# Designing a minibinder against the acetyltransferase YqkA

The target is acetyltransferase YqkA from the Terrabacteria group, possibly a single domain of it.

Target sequence: MIKRIDFQDIHLTKKLFELQRASYHVEAELIGFFDLPPLKESFEEFQRCDETFLGYFYEDELTGALSFTTDGEELTICRMVVHPNHFRKGIAQMLLYDLEENNPESTILKVSTGKDNFPAKPYI

Starting binder: QTVRWLGILLRIHDDDDDDDVDADGFRRYVATGITKFGKKMIIYFAVPADTPDPAAALARRLSPYN

Computed backbone of the complex, before any changes:
Amino acid sequence: MIKRIDFQDIHLTKKLFELQRASYHVEAELIGFFDLPPLKESFEEFQRCDETFLGYFYEDELTGALSFTTDGEELTICRMVVHPNHFRKGIAQMLLYDLEENNPESTILKVSTGKDNFPAKPYI
Amino acid sequence: QTVRWLGILLRIHDDDDDDDVDADGFRRYVATGITKFGKKMIIYFAVPADTPDPAAALARRLSPYN
């Protein structure tokens, strides 16, 4: 079950915020770098993002999400997150399929994590 | 496979230099492919140059789209 997430629903928005932090934490462990912009984002900052979110719901639980923006024929995927407990279930592929089916005017899909999930100056 | 990948290229560019590590210590990549709907897909991503297993990090970045 894929539907657009309404950020006026504060309870659901909090669940989305928690989901993305869980997913980005796995990324941070994999690359050995924990100073990722999404992990530094406050809930208030997250509430103000101007991206459109699609949520994947399984038995009324939010288990994955995708965010995007559009500009002409170009669609930019800004975030693609799946809860670590639901990996390898095809959730990301289903979100992508739904996104493409509902945006036929877009001929180019670009993935840009905005700040690329990387800080500007890592001195490690 | 959701996206048919055409290639994954290390970005070598921008400042007249073939150095693949940017000023922040990252290697930047571009992957291009075609989705099941026939759309062009372009993924830009970067990993720290000192990533312990860069092949695993690359595979992980692409796995949502495979």

All structures and binding outcomes here come from computation, not from experiment.

## The binder's sheet and helix

Trial 1 is Phe26Met + Lys40Asn, and the predicted binding call is a loss. In the starting design, our baseline, Phe26 on the binder's third strand packs against target Phe118, while Lys40 on the fourth makes backbone hydrogen bonds with target Thr107 and Leu109. The variant has no reliable pose, so the cause stays open.

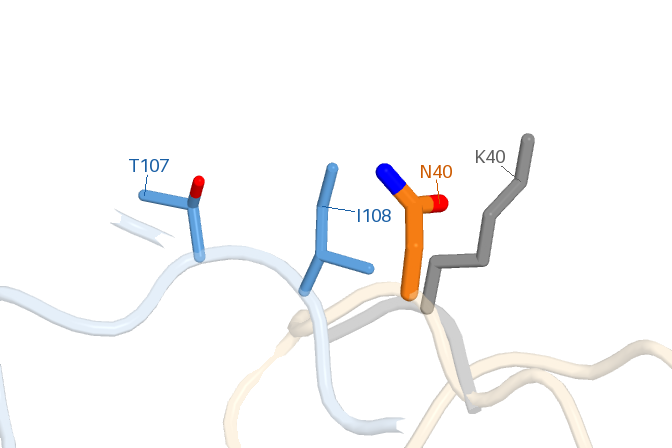
Lys40Asn near target Thr107 and Ile108, with the old side chain gray, the new one orange and target residues blue. In every panel, a dashed line is a polar contact in that particular model; the discussion ignores those that don't recur across predictions.

In trial 2, Ala57Met seems to leave predicted affinity intact. This helix alanine has no consistent target contact, whereas methionine reaches target Leu30 and Ile31. Binder Tyr44 and Ala46 also gain backbone bonds to target Thr113, but binder Arg28 comes close to the like-charged target Lys115, possibly offsetting them. The baseline stays.

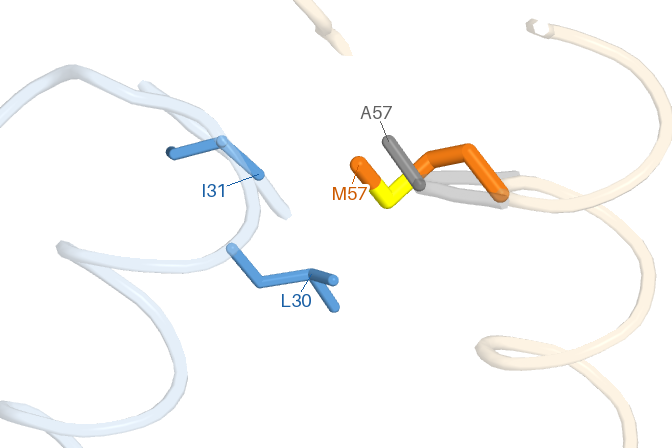
Ala57Met with target Leu30 and Ile31.

Trial 3, Pro64Ala, may render the binder more potent than the baseline, by prediction. At this helix position, proline only grazes target Met80, Ala92 and Gln93, and alanine only grazes target Glu27 and Phe87. The pose shifts, bringing binder Leu6 onto target Ala92 and Gln93, while binder Thr2, Pro48 and Arg60 lose packing. Removing the rigid proline plausibly lets the binder settle differently. Ala64 is carried forward.

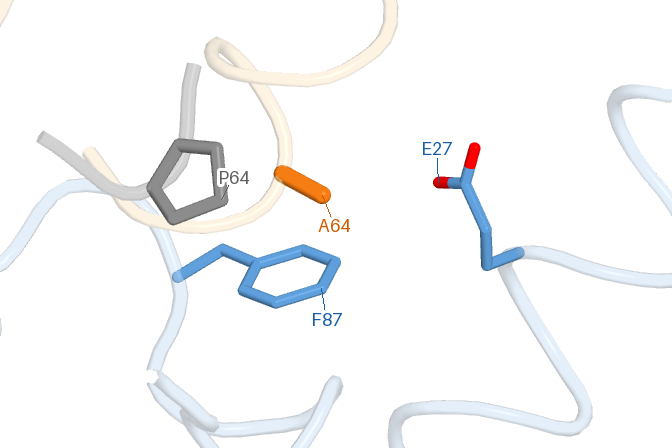
Pro64Ala with target Glu27 and Phe87, the old binder overlaid on the new pose.

Introducing Asp50Ser + Arg61Tyr in trial 4 keeps the modelled affinity about level. Loop residue 50 loses a marginal touch on target Ile124. On the helix, Arg61 has a salt bridge to target Glu27 and packs on target Asn117 and Phe118; tyrosine trades these for target Ile31. The salt bridge thus looks replaceable. Neither substitution is kept.

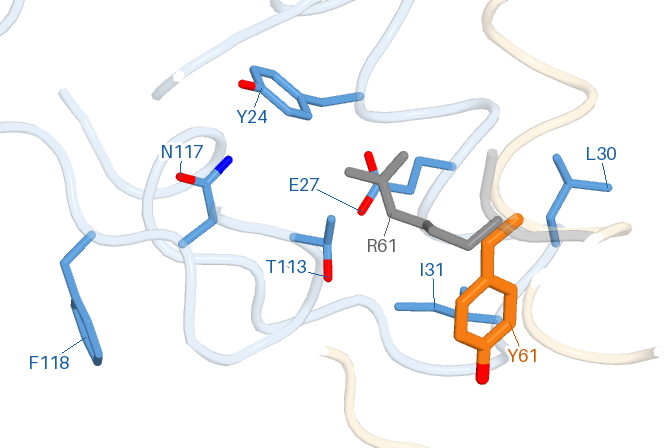
Arg61Tyr among target Glu27, Ile31, Asn117 and Phe118.

For trial 5, Ile43Met + Arg61Asn, the computed call is no change. Methionine on the fourth strand packs on target Val111 as isoleucine does, and Asn61 replaces the salt bridge to target Glu27 with a hydrogen bond. The pose shifts and binder Leu6 loses its new contacts, so those may not fully explain trial 3. The baseline stands.

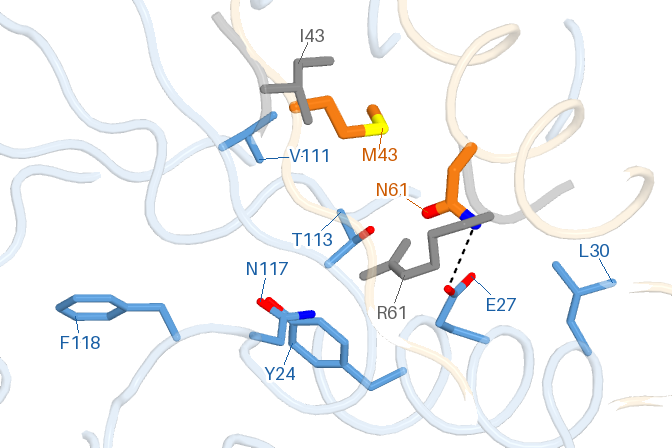
Arg61Asn and Ile43Met with target Glu27, Val111, Asn117 and Phe118.

In trial 6, Gly7Met + Phe45Gln seems to diminish predicted affinity sharply. Loop residue 7 loses its light contact with target Gln93, and strand residue 45 just brushes target Thr113 either way. Binder Leu6 loses contacts as the pose shifts, but that is tolerated in trial 5. The contacts explain little; losing a flexible glycine or a large hydrophobic ring might disturb the binder's own fold.

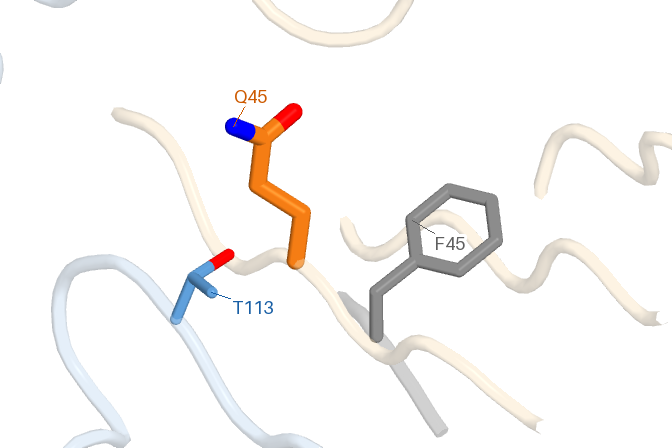
Phe45Gln beside target Thr113.

## The binder's tail and loops, and the strand pairing

Trial 7, Asn66Gln, may leave the binder about as potent as the baseline in the prediction. Both versions of this C-terminal residue bond backbone to backbone with target Arg88, a contact that needs no particular side chain. It is not adopted here.

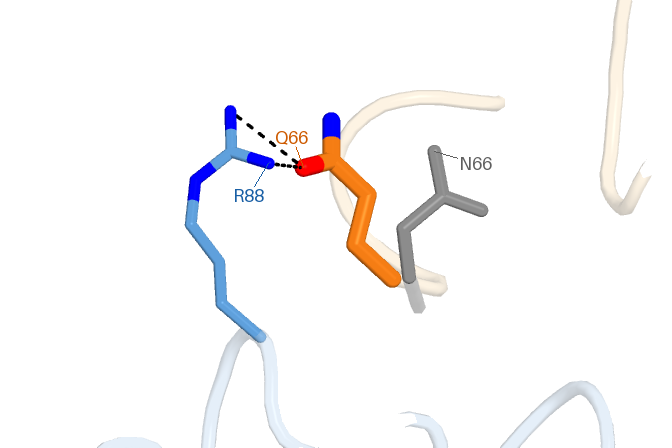
Asn66Gln next to target Arg88.

Introducing Leu6Val + Tyr65Arg in trial 8 greatly lowers the expected affinity. In the baseline, loop residue Leu6 packs on target Ala92, Gln93 and Leu96, and Tyr65 in the tail rests on target Met80. The variant cannot be placed with confidence. Valine's shorter reach or arginine's charge beside a nonpolar patch could each be responsible.

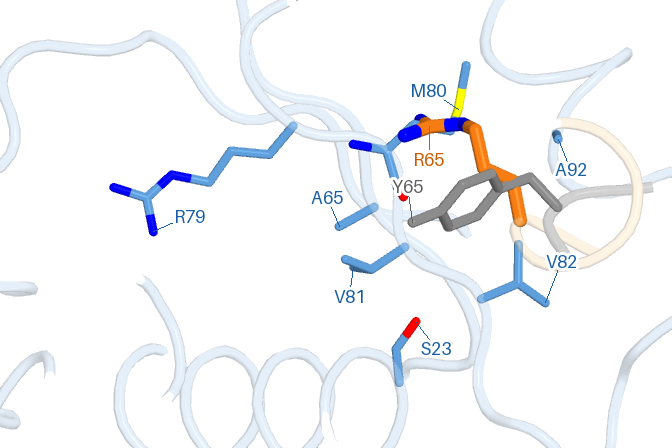
Tyr65Arg near target Ser23, Arg79, Met80 and Val82, the variant overlaid on the earlier design's pose.

The predicted call for trial 9, Lys39Gln, is a large loss. On the fourth strand, Lys39 packs against target Glu100 and Leu109 and hydrogen-bonds to the backbone of target Asn103 and Ser106. With glutamine, no dependable pose emerges. I infer that polarity alone is insufficient, and that a group able to carry positive charge suits these backbone carbonyls and the nearby acid.

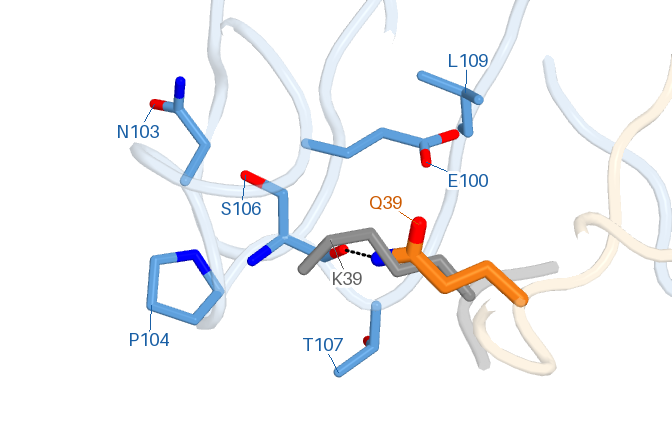
Lys39Gln among target Glu100, Asn103, Ser106 and Leu109.

In trial 10, Lys40Glu + Tyr44Ser seems to leave computed affinity intact. Residue 40 keeps its backbone pairing with target Thr107 and Leu109 despite the charge reversal, and residue 44 keeps its backbone bond to target Thr113 without the ring. These strand positions apparently work mostly through the main chain. The baseline is unchanged.

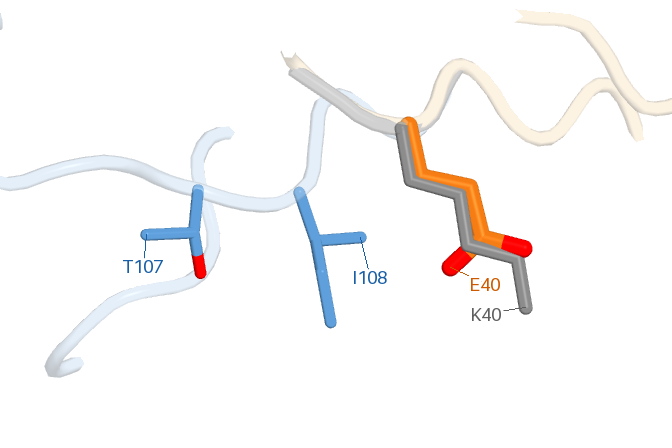
Lys40Glu beside target Thr107 and Ile108.

Trial 11, Asp50Glu, is predicted to leave the binder as potent as the baseline. Aspartate hardly meets target Ile124, and glutamate finds no lasting partner. As in trial 4, this loop position looks peripheral, and Asp50 stays.

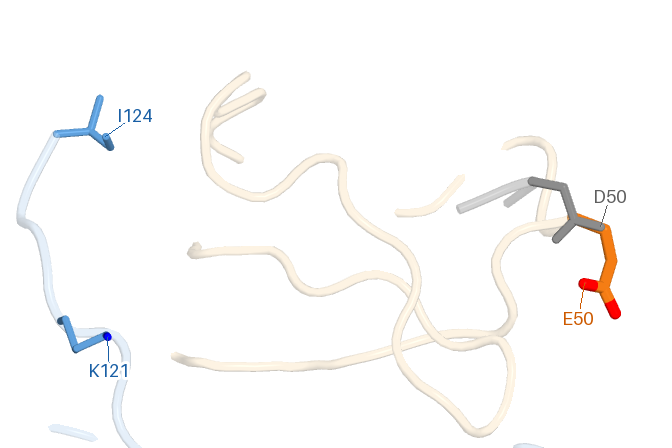
Asp50Glu near target Lys121 and Ile124.

Introducing Phe37Val in trial 12 lowers the modelled affinity steeply. From the loop preceding the fourth strand, Phe37 lies across Tyr97, Glu100 and Glu101 on a target helix. The valine variant has no trustworthy pose. Valine is hydrophobic too, so the ring's size and flat face are probably what count.

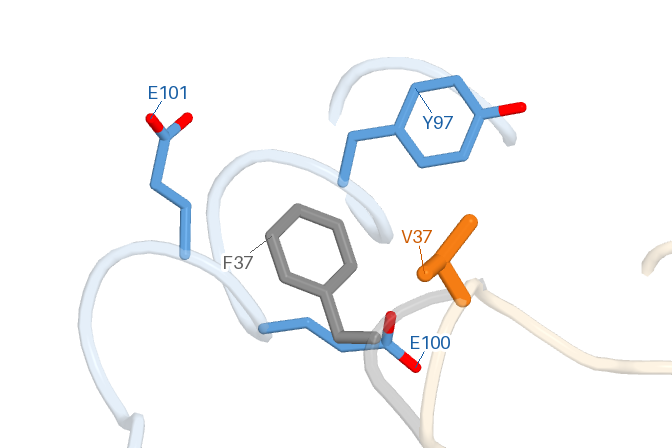
Phe37Val with target Tyr97, Glu100 and Glu101.

For trial 13, Lys39Leu + Lys40Phe, the computed call is a large loss. The pose shifts, though Phe40 keeps the backbone pairing. Leu39 packs on target Glu100, Ser106, Thr107 and Leu109 but cannot make lysine's side-chain hydrogen bonds. Trial 9 makes position 39 the likelier cause, although this pair does not isolate it.

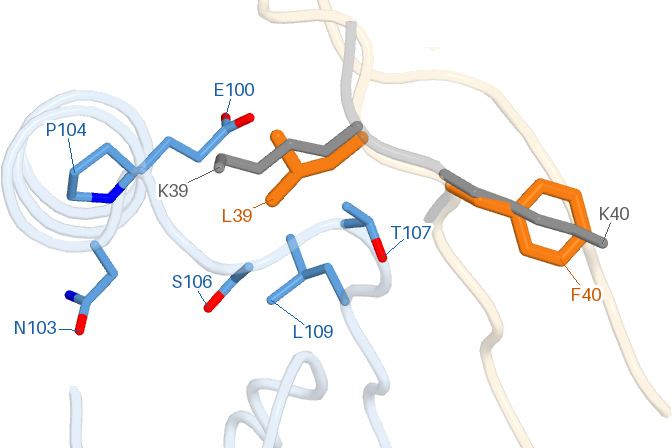
Lys39Leu and Lys40Phe with target Glu100, Asn103, Ser106, Thr107 and Leu109.

In trial 14, Phe26Tyr + Lys39His seems to leave predicted affinity intact. Tyr26 retains phenylalanine's packing on target Lys115, adds target Phe118, and hydrogen-bonds to the backbone of target Phe118 and Ala120. His39 gives up lysine's bonds but forms one to target Glu100 and packs on target Thr107 and Leu109. Histidine, which can take a proton, may partly stand in for lysine, or Tyr26 may be compensating. Neither is kept.

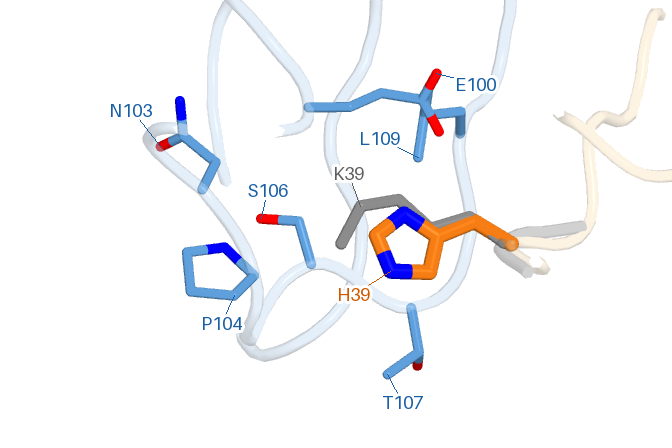
Lys39His among target Glu100, Asn103, Ser106, Thr107 and Leu109.

## The fourth strand and the end of the helix

Trial 15, Ile43Met + Tyr65Met, may render the binder more potent than the baseline, according to the prediction. Residue 43 still packs on target Val111, while residue 65 moves from target Met80 to Glu27. Binder Phe26 and Ile42 gain packing on target Phe33 and Lys110 respectively, and binder Arg61 swaps its salt bridge for target Ile31. Flexible methionines may ease the fit, but neither is tested alone. Both are carried forward.

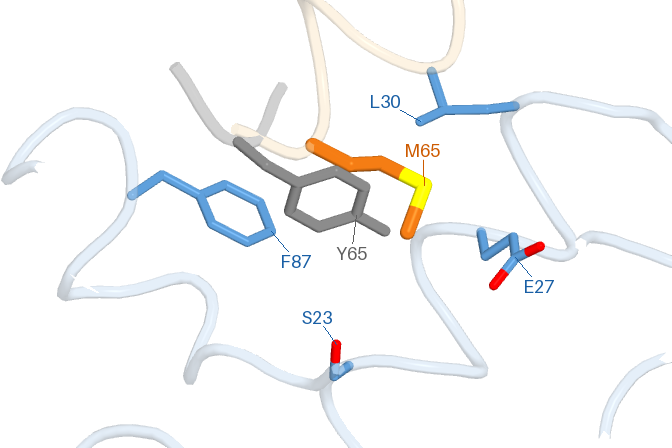
Tyr65Met near target Ser23, Glu27, Leu30 and Phe87, the old binder overlaid on the new pose.

Introducing Lys40Arg in trial 16 keeps the expected affinity where it is. The backbone bonds to target Thr107 and Leu109 persist, again suggesting that this side chain contributes little directly. Lys40 stays.

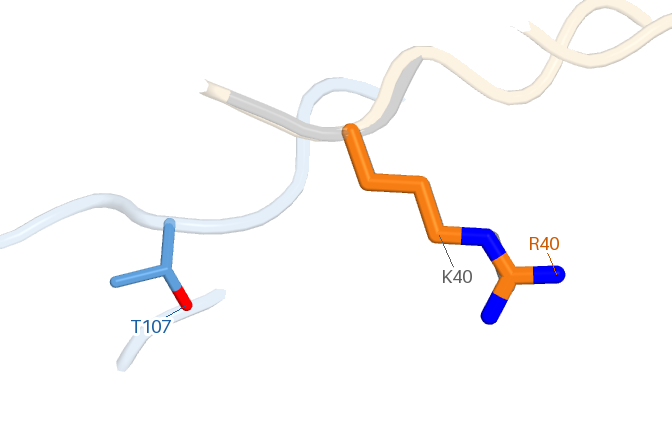
Lys40Arg beside target Thr107.

The predicted call for trial 17, Arg61Gln + Asn66Gln, is a gain. Gln61 keeps arginine's packing on target Ile31 and adds a hydrogen bond to target Thr113. Gln66 adds a hydrogen bond to target Arg88 alongside the backbone one. Binder Met65 gains target Met80, while binder Trp5 leaves target Val111. Asn66Gln alone is neutral in trial 7, which hints at Gln61, but that baseline differs, so the credit stays shared. Both are kept.

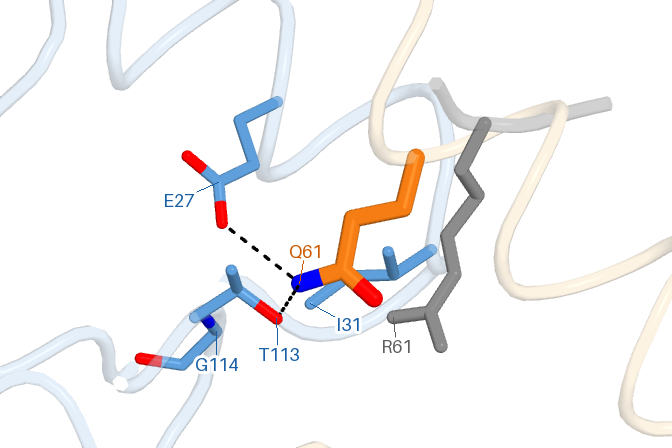
Arg61Gln with target Glu27, Ile31, Thr113 and Gly114.

## The whole interface

The best design carries Ile43Met + Arg61Gln + Pro64Ala + Tyr65Met + Asn66Gln. It is predicted to bind far better than the starting binder, with a confidently modelled interface.

Final binder: QTVRWLGILLRIHDDDDDDDVDADGFRRYVATGITKFGKKMIMYFAVPADTPDPAAALARQLSAMQ

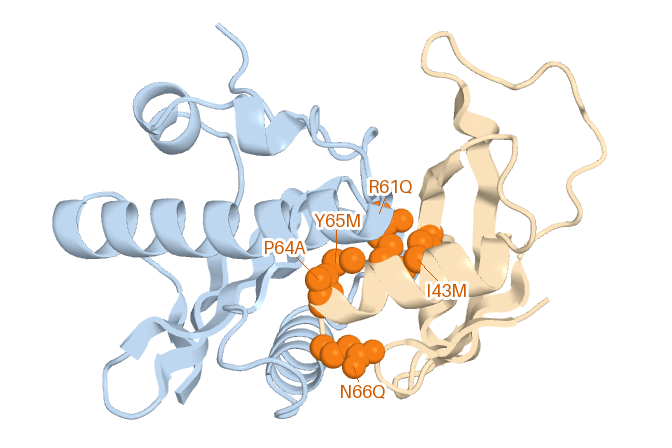
The final complex, target pale blue and binder pale orange, with side chains that differ from the start as orange spheres.

The predictions favor a binder strand whose residues 40, 42 and 44 pair with the target backbone from Thr107 to Thr113, with nonpolar residues 41 and 43 covering target Val111. Binder position 40 accepts lysine, arginine or glutamate, although the pairs containing asparagine or phenylalanine there fare worse.

The clearest side-chain preferences lie around target Glu100: a large aromatic at binder position 37, and lysine, or perhaps histidine, at 39. Around the binder's C-terminus, the predictions favor alanine over proline at 64, methionine at 65 against target Met80, and glutamines at 61 and 66 bonding to target Thr113 and Arg88. The final model also has binder Leu6 on target Ala92, Gln93 and Leu96, binder Phe26 on target Phe33 and Lys115, and binder Asp22 and Asp24 forming salt bridges to target Lys115.

They argue against valine at binder position 37, glutamine and probably leucine at 39, and the pairs Leu6Val + Tyr65Arg and Gly7Met + Phe45Gln. The substitutions tried at binder positions 50 and 57 bring no predicted benefit.